Editing a minibinder against an archaeal ArsR-type protein

The target is an HTH arsR-type domain-containing protein from a Thermoprotei archaeon.

Target sequence: MPEKILSVTEALRNPRRRLIVSYLIERLEVPFSKLARELNMSAGTLYNHLAILLRVGLINMYRKRGRVFVRINEELLINKRVNKCVSSV

Starting binder: SEAEARRVIRSGGTLMEVPAVVVRMLRAGMTPEEVVATVQRVAREEGNPEIERKINPENLKYVFALFQ

Modelled complex:
């Protein structure tokens, strides 16, 4: 497990993780198996990338009706707190 | 893609829906600067000051990073 990735910026340096995130933005929530198939990734490879994205908070994973789903974390994509910090000069 | 932005913003679209529109604009070949200007203008025209104020390059940096 890549223990050195602690930030969103670092997580997005990898082009496969960028592909995963861009796919999820347009669909919001996708079953894990569909995500693996559509992106042509093995389940193991996809899971390793998703673990990194989960750790930095870009996605959530959960079980729904016996299936594992992956969901984008929209709040992280629009950085509301940074905007407030800039405004309080 | 301006028409798509207008539909989302006019229908009471939230900040959560904006990243999908931005991604589609970037895939259509718009620059980040063109995307921000377009979304801000449409938000102003449709009377959505929350989107106009909150859609800026800093707040969208991770969305833009997807296409570097």

Every structure and binding effect described here is a computed prediction, not a measurement.

I'm tempted to drop the binder mutant carrying Pro57Arg and Ala65Met. Would that mean missing an improvement?

Prediction: No, binding declines sharply. In the starting design, Pro57 lies in a loop without steady target contact, while Ala65 grazes the target's Leu12 and Arg18. The mutant has no reliable bound structure, so contacts cannot tell us which edit is responsible. The starting design remains the current lead.

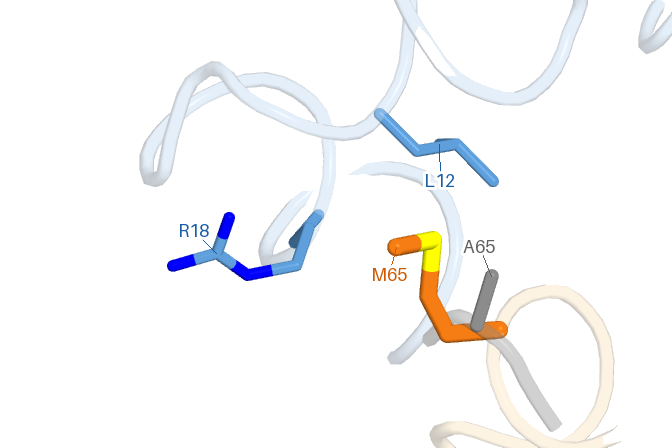
Ala65Met near the target's Leu12 and Arg18, with the old side chain in gray, the new one in orange and target residues in blue. The close-ups each come from a single predicted structure, whose polar contacts are dashed; some don't hold up in repeat predictions, and the text doesn't count them.

What do Arg53Thr and Leu66Asp do to affinity?

Prediction: Affinity falls steeply, and the binder cannot be placed with confidence. Arg53 has no steady contact to lose, but Leu66 nestles against the target's Leu12, Arg18, Val21 and Ser22. Putting a short, charged side chain against that largely nonpolar surface is the likelier problem, although the edits come together.

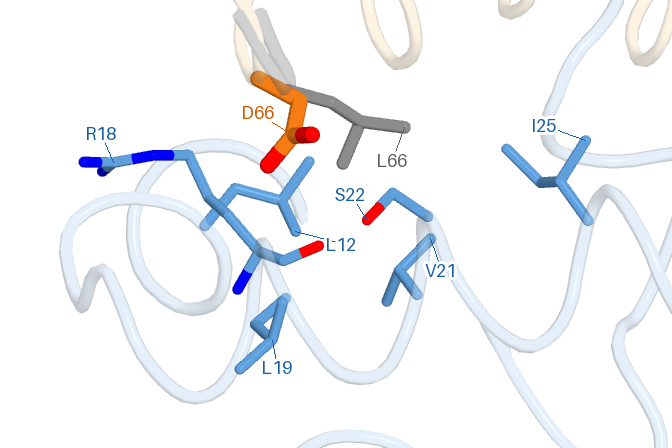
Leu66Asp, laid onto the earlier design's pose, with the target's Leu12, Arg18, Val21 and Ser22.

Would one expect the mutant with Pro19Val and Gln68Glu to bind less well than the current lead?

Prediction: No, much better binding is expected. Pro19 rests against the target's Leu77 and Ile78, whereas Val19 keeps only Ile78. Gln68 brushes the target's Leu12 and Arg18, and Glu68 only Arg18. Elsewhere, the binder's Arg24 gains a salt bridge to the target's Glu26.

Replacing proline restores a backbone hydrogen bond donor, which may let the helix settle differently, and glutamate may benefit from the positive charge of Arg18. Neither edit can take sole credit. Both carry forward in the new current lead.

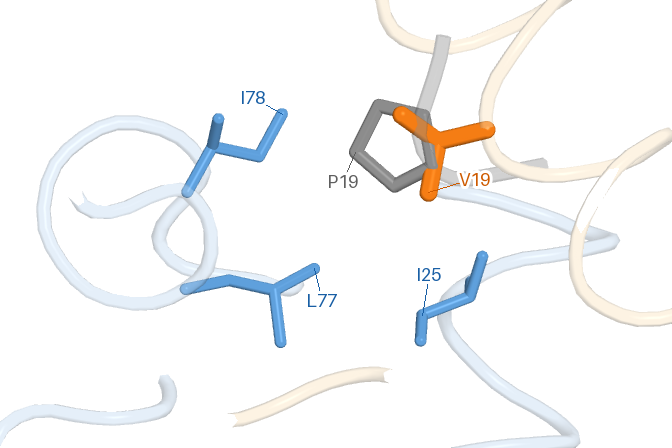
Pro19Val with the target's Ile25, Leu77 and Ile78.

How does binding shift, if at all, with Arg24Leu and Ala65Tyr?

Prediction: It shifts downward. Tyr65 packs against the target's Thr9 and Leu12, making more contact than alanine does. Leu24, however, only skims the target's Glu26 and cannot form arginine's salt bridge. The lost charge pair plausibly outweighs the added packing, and neither edit is kept.

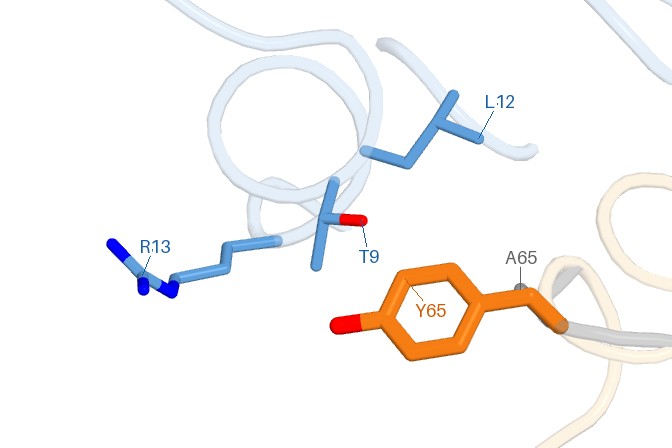
Ala65Tyr with the target's Thr9, Leu12 and Arg13.

Would passing over Glu58Thr with Leu66Trp mean missing a better binder?

Prediction: No, binding is far weaker, with no dependable model of the complex. The binder's Glu58 only grazes the target's Asn79, so suspicion falls mainly on the loss of Leu66. Tryptophan is also hydrophobic, but its broad, rigid rings may not fit the space beside the target's Leu12 and Val21.

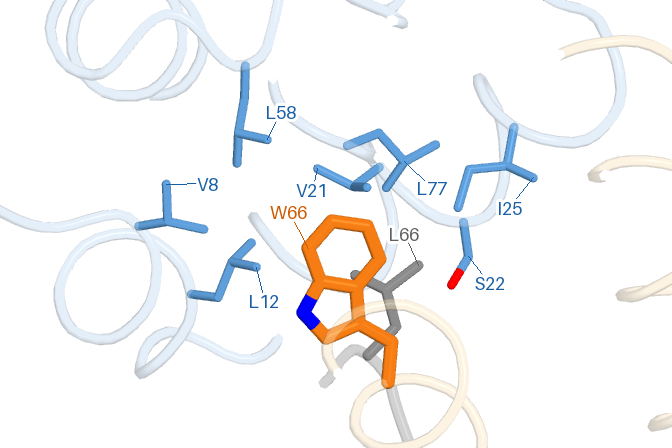
Leu66Trp among target residues including Leu12, Val21, Ser22 and Ile25.

What effect do Lys61Leu and Tyr62Ile have on affinity?

Prediction: There is no discernible effect. Tyr62 lies against the target's Val8 and Leu77, and Ile62 keeps both while adding the target's Leu58, Leu76 and Val82. Position 61 trades a glancing contact with the target's Asn79 for one with Lys80, and the binder's Met16 picks up Leu77. This greasy patch seems to accept either an aromatic or a branched side chain, but more contacts bring no predicted gain. The current lead stays.

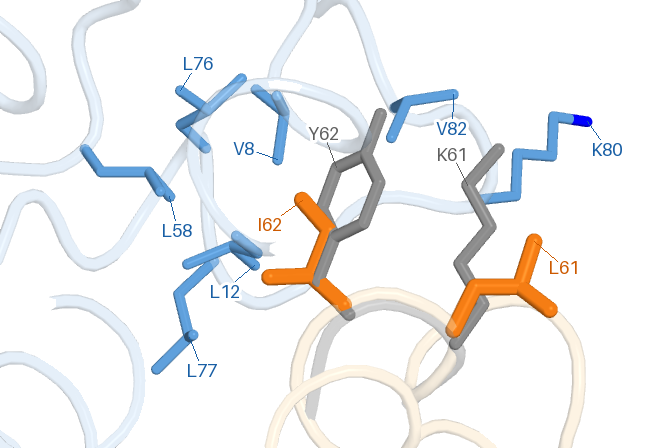
Tyr62Ile and Lys61Leu with target residues including Val8, Leu58, Leu76, Leu77 and Lys80.

Should we anticipate weaker binding from Ala20Val and Arg24Met?

Prediction: Yes, weaker binding is anticipated. Ala20 lightly touches the target's Ile25 and Glu26, while Val20 packs against Ile25, and the binder's Met16 gains Ile25 and Leu77. But uncharged Met24 has no steady contact in place of the salt bridge to Glu26. Once again, extra nonpolar packing appears not to make up for losing Arg24.

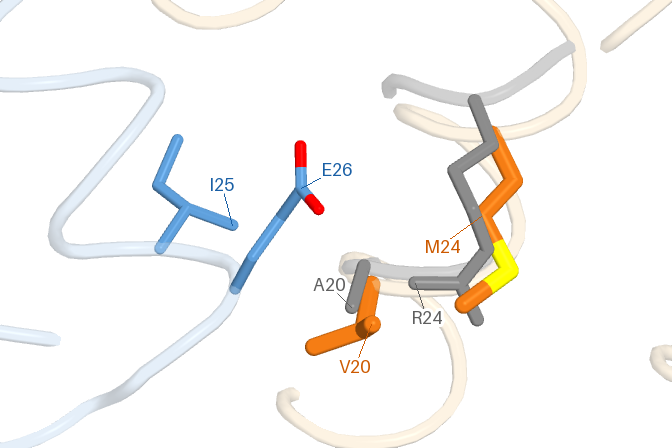
Ala20Val and Arg24Met with the target's Ile25 and Glu26.

Which way, if either, does binding move with Val63Ser and Leu66Tyr?

Prediction: It moves far downward, and no trustworthy pose emerges. In the current lead, Val63 sits against the target's Leu77, and Leu66 against Leu12, Arg18, Val21 and Ser22. Serine offers little nonpolar surface, while tyrosine brings a flat ring and a hydroxyl to a spot occupied by leucine. Either edit could be damaging.

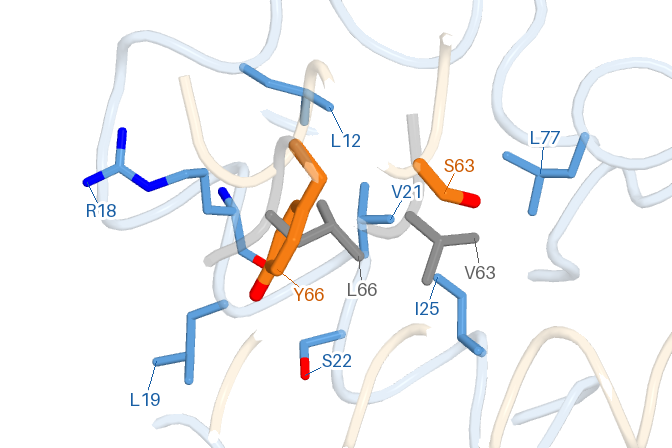
Leu66Tyr and Val63Ser with target residues including Leu12, Val21, Ser22 and Leu77.

If I leave out the mutant with Ala65Arg and Glu68Ala, do I miss a better binder?

Prediction: No, binding drops heavily and the pose becomes uncertain. Both original residues make only light contact, Ala65 with the target's Leu12 and Arg18, and Glu68 with Arg18. The edits add a positive charge and remove a negative one near that arginine, so repulsion is a possible explanation, though no contact confirms it.

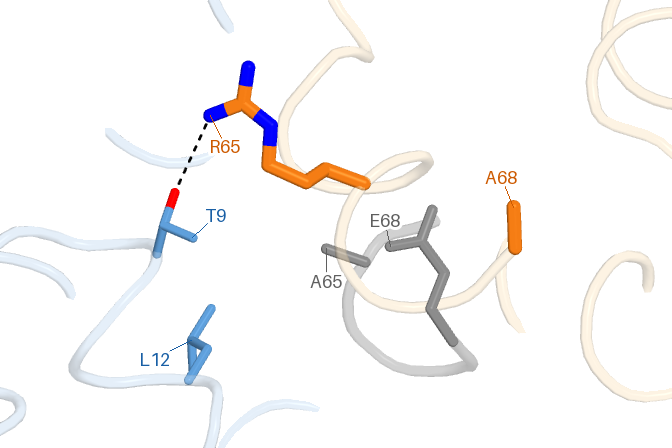
Ala65Arg and Glu68Ala with the target's Thr9 and Leu12.

How do Val19Gln and Arg24Lys affect affinity?

Prediction: Affinity decreases greatly. Gln19 reaches the target's Ile25 and Leu77 as well as valine's partner Ile78, but it places a polar amide among hydrophobic side chains. Lys24 keeps the positive charge yet makes only faint contact with the target's Glu26. Arginine's longer reach and forked tip may matter for that salt bridge, though the two edits' costs cannot be separated.

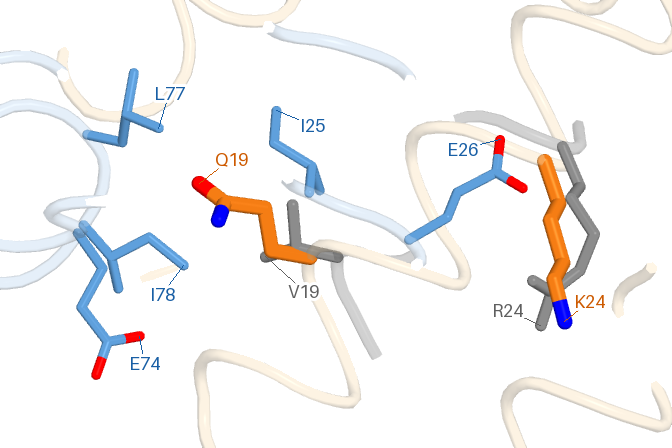
Val19Gln and Arg24Lys with the target's Ile25, Glu26, Glu74, Leu77 and Ile78.

Is the mutant with Arg24Trp and Leu66His likely to bind less well than the current lead?

Prediction: Yes, far less well, and its position on the target is unresolved. Tryptophan cannot reproduce Arg24's salt bridge to the target's Glu26, and histidine is a polar substitute for Leu66 beside the target's Leu12 and Val21. Both losses may contribute.

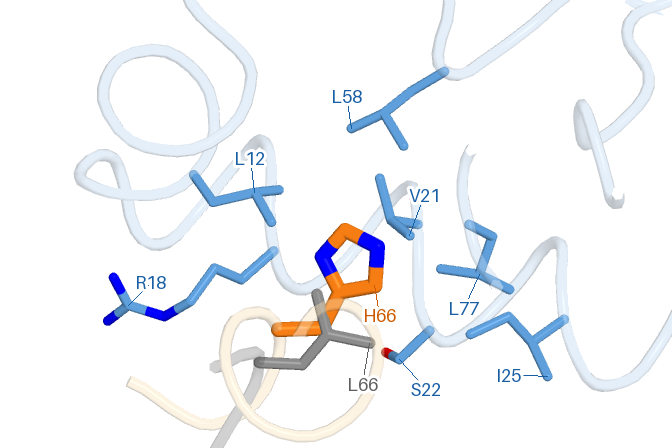
Leu66His, laid onto the earlier design's pose, with target residues including Leu12, Arg18, Val21 and Ser22.

Does binding shift when Leu66His is paired with Glu58Trp instead?

Prediction: It shifts steeply downward, again without a reliable pose. This mutant retains Arg24, and the replaced Glu58 makes only a passing contact with the target's Asn79. Leu66His is the common thread in these two mutants, which strengthens the inference that this site needs leucine's shape and nonpolar character.

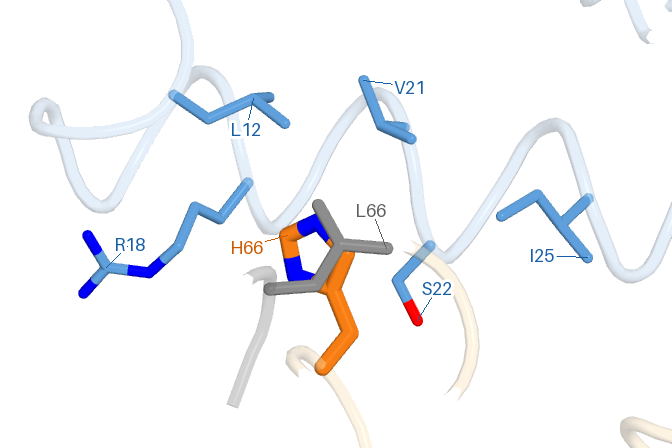
Leu66His with the target's Leu12, Arg18, Val21, Ser22 and Ile25.

Would skipping Leu15Val with Lys54Glu cost us a better binder?

Prediction: No, it binds about the same. Leucine and valine at position 15 both just brush the target's Ile78. Lys54 has no steady contact, while Glu54 grazes the target's Lys80. Elsewhere, the binder's Met16 gains Leu77 and its Glu58 gains a backbone hydrogen bond to Asn79, but Val19 loses its packing against Ile78. These changes may cancel out, and the current lead is retained.

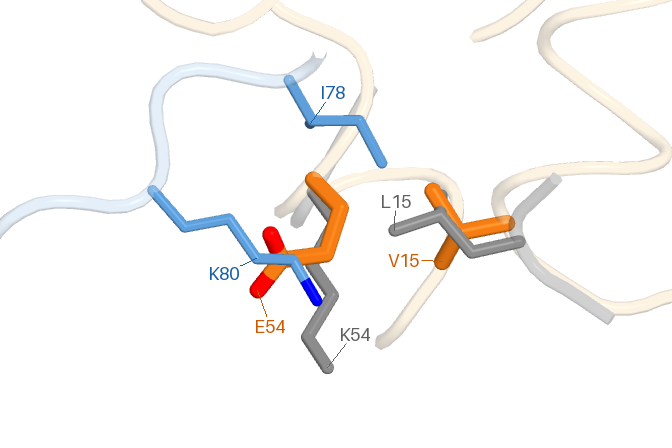
Lys54Glu and Leu15Val with the target's Ile78 and Lys80.

What happens to affinity with Asn59Gln and Ala65Gly?

Prediction: Affinity is greatly reduced, and no bound arrangement is convincing. In the current lead, Asn59 forms a backbone-to-backbone hydrogen bond with the target's Asn79. Glutamine has the same backbone, so any harm would probably be indirect, perhaps through local shape. Glycine removes Ala65's light contact with the target's Leu12 and Arg18 and may also loosen the binder's helix.

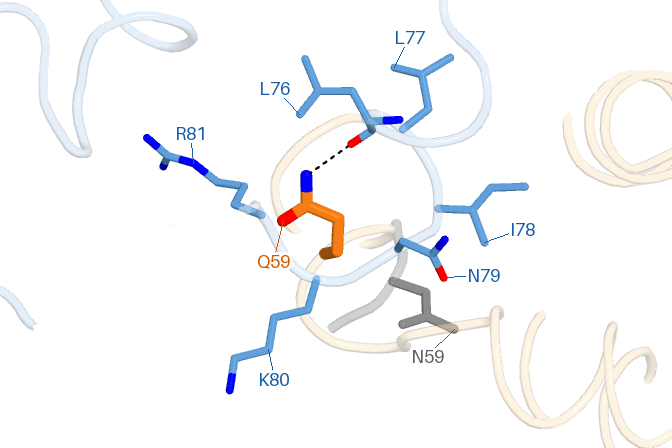
Asn59Gln with the target's Leu76 through Arg81.

Would one anticipate weaker binding with Met16Asn and Lys61Ser?

Prediction: Yes, much weaker. Asn16 still lies against the target's Glu74, as Met16 does. Ser61 replaces a slight contact with the target's Asn79 with a hydrogen bond to Lys80, and the binder's Glu58 adds a backbone hydrogen bond to Lys80 too. These contacts don't explain the decline. One possibility is that short, polar asparagine covers the nearby hydrophobic surface less well than methionine.

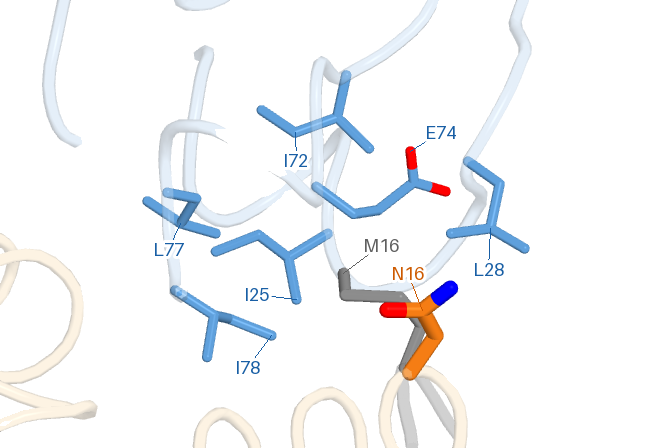
Met16Asn with target residues including Ile25, Leu28, Glu74 and Leu77.

How does binding respond to Asn59Asp and Glu68His?

Prediction: It falls a long way, leaving the pose in doubt. Aspartate puts a charge on the residue whose backbone bonds to the target's Asn79, while histidine removes the negative charge near the target's Arg18. Both positions have appeared in other mutants with large predicted losses, so either could be responsible.

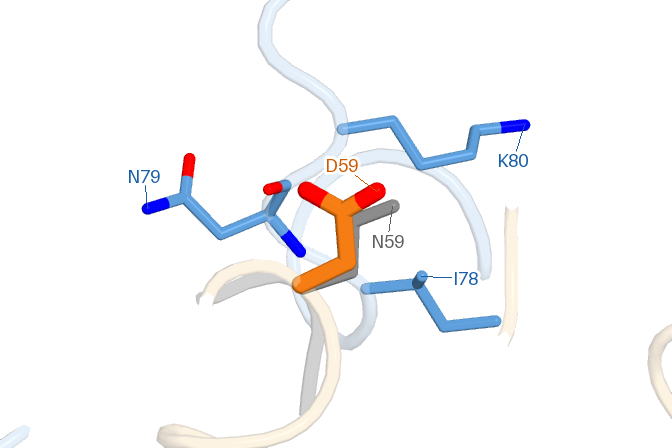
Asn59Asp, laid onto the earlier design's pose, with the target's Ile78, Asn79 and Lys80.

I'm tempted to drop Glu17Gln with Ala65Met. Would that mean missing a better binder?

Prediction: Yes, keep it, because it binds better. Position 17 has no steady target contact before or after. Met65 packs against the target's Thr9 and Leu12, where alanine only grazes Leu12 and Arg18. A flexible, nonpolar side chain covering that surface is the likeliest explanation, though an indirect benefit from Glu17Gln remains possible. Both edits carry forward.

Ala65Met also appears in the first mutant, which suggests that Pro57Arg is the problem there, although the surrounding sequences differ.

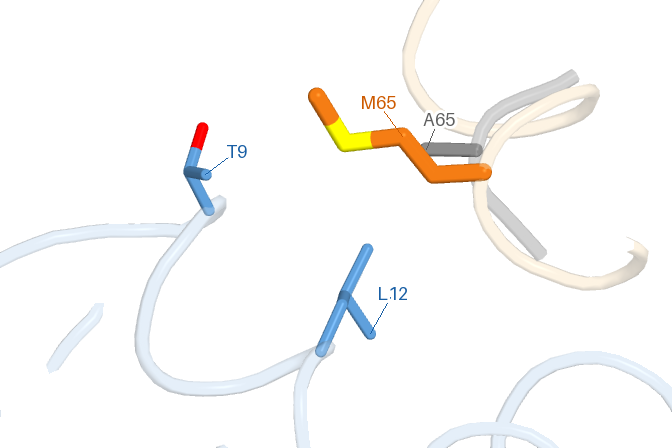
Ala65Met with the target's Thr9 and Leu12.

This current lead is the best design overall. It combines Glu17Gln, Pro19Val, Ala65Met and Gln68Glu, has a confidently modelled interface, and is predicted to bind far better than the starting design.

Final binder: SEAEARRVIRSGGTLMQVVAVVVRMLRAGMTPEEVVATVQRVAREEGNPEIERKINPENLKYVFMLFE

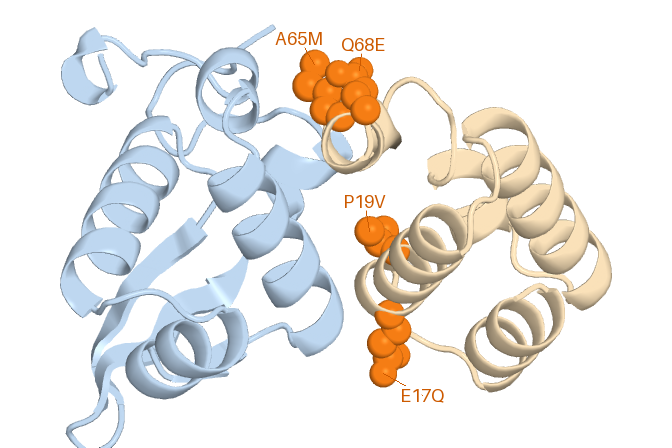
The final complex, with the target in pale blue, the binder in pale orange and side chains that differ from the start as orange spheres.

What does this target want from a binder? The predictions favor a largely nonpolar face built from two helices, with arginines alongside, though the paired edits make each position's role an inference.

On one helix, they favor Leu66 against the target's Leu12, Arg18, Val21 and Ser22. Every mutant with aspartate, tryptophan, tyrosine or histidine there has much weaker predicted binding. Next to it, the binder's Met65 covers the target's Thr9 and Leu12, and its Val63 meets Leu77. Tyr62 lies against the target's Val8, Leu76 and Leu77, and isoleucine appears tolerable in its place.

On the other helix, the predictions favor nonpolar side chains in the form of Met16 against the target's Leu28 and Glu74, Val19 against Ile78, and Val23 against Ile25 and Glu26. The binder's Arg24 and Arg27 both form salt bridges to Glu26, and no mutant replacing Arg24, even with lysine, matches the current lead it comes from.

The predictions also favor leaving the binder's Pro57, Asn59 and Glu68 in place, and avoiding polar residues at positions 16, 19 and 63 or arginine and glycine at 65. Extra contacts are not enough to raise predicted affinity, especially when they come at the expense of Arg24's salt bridge.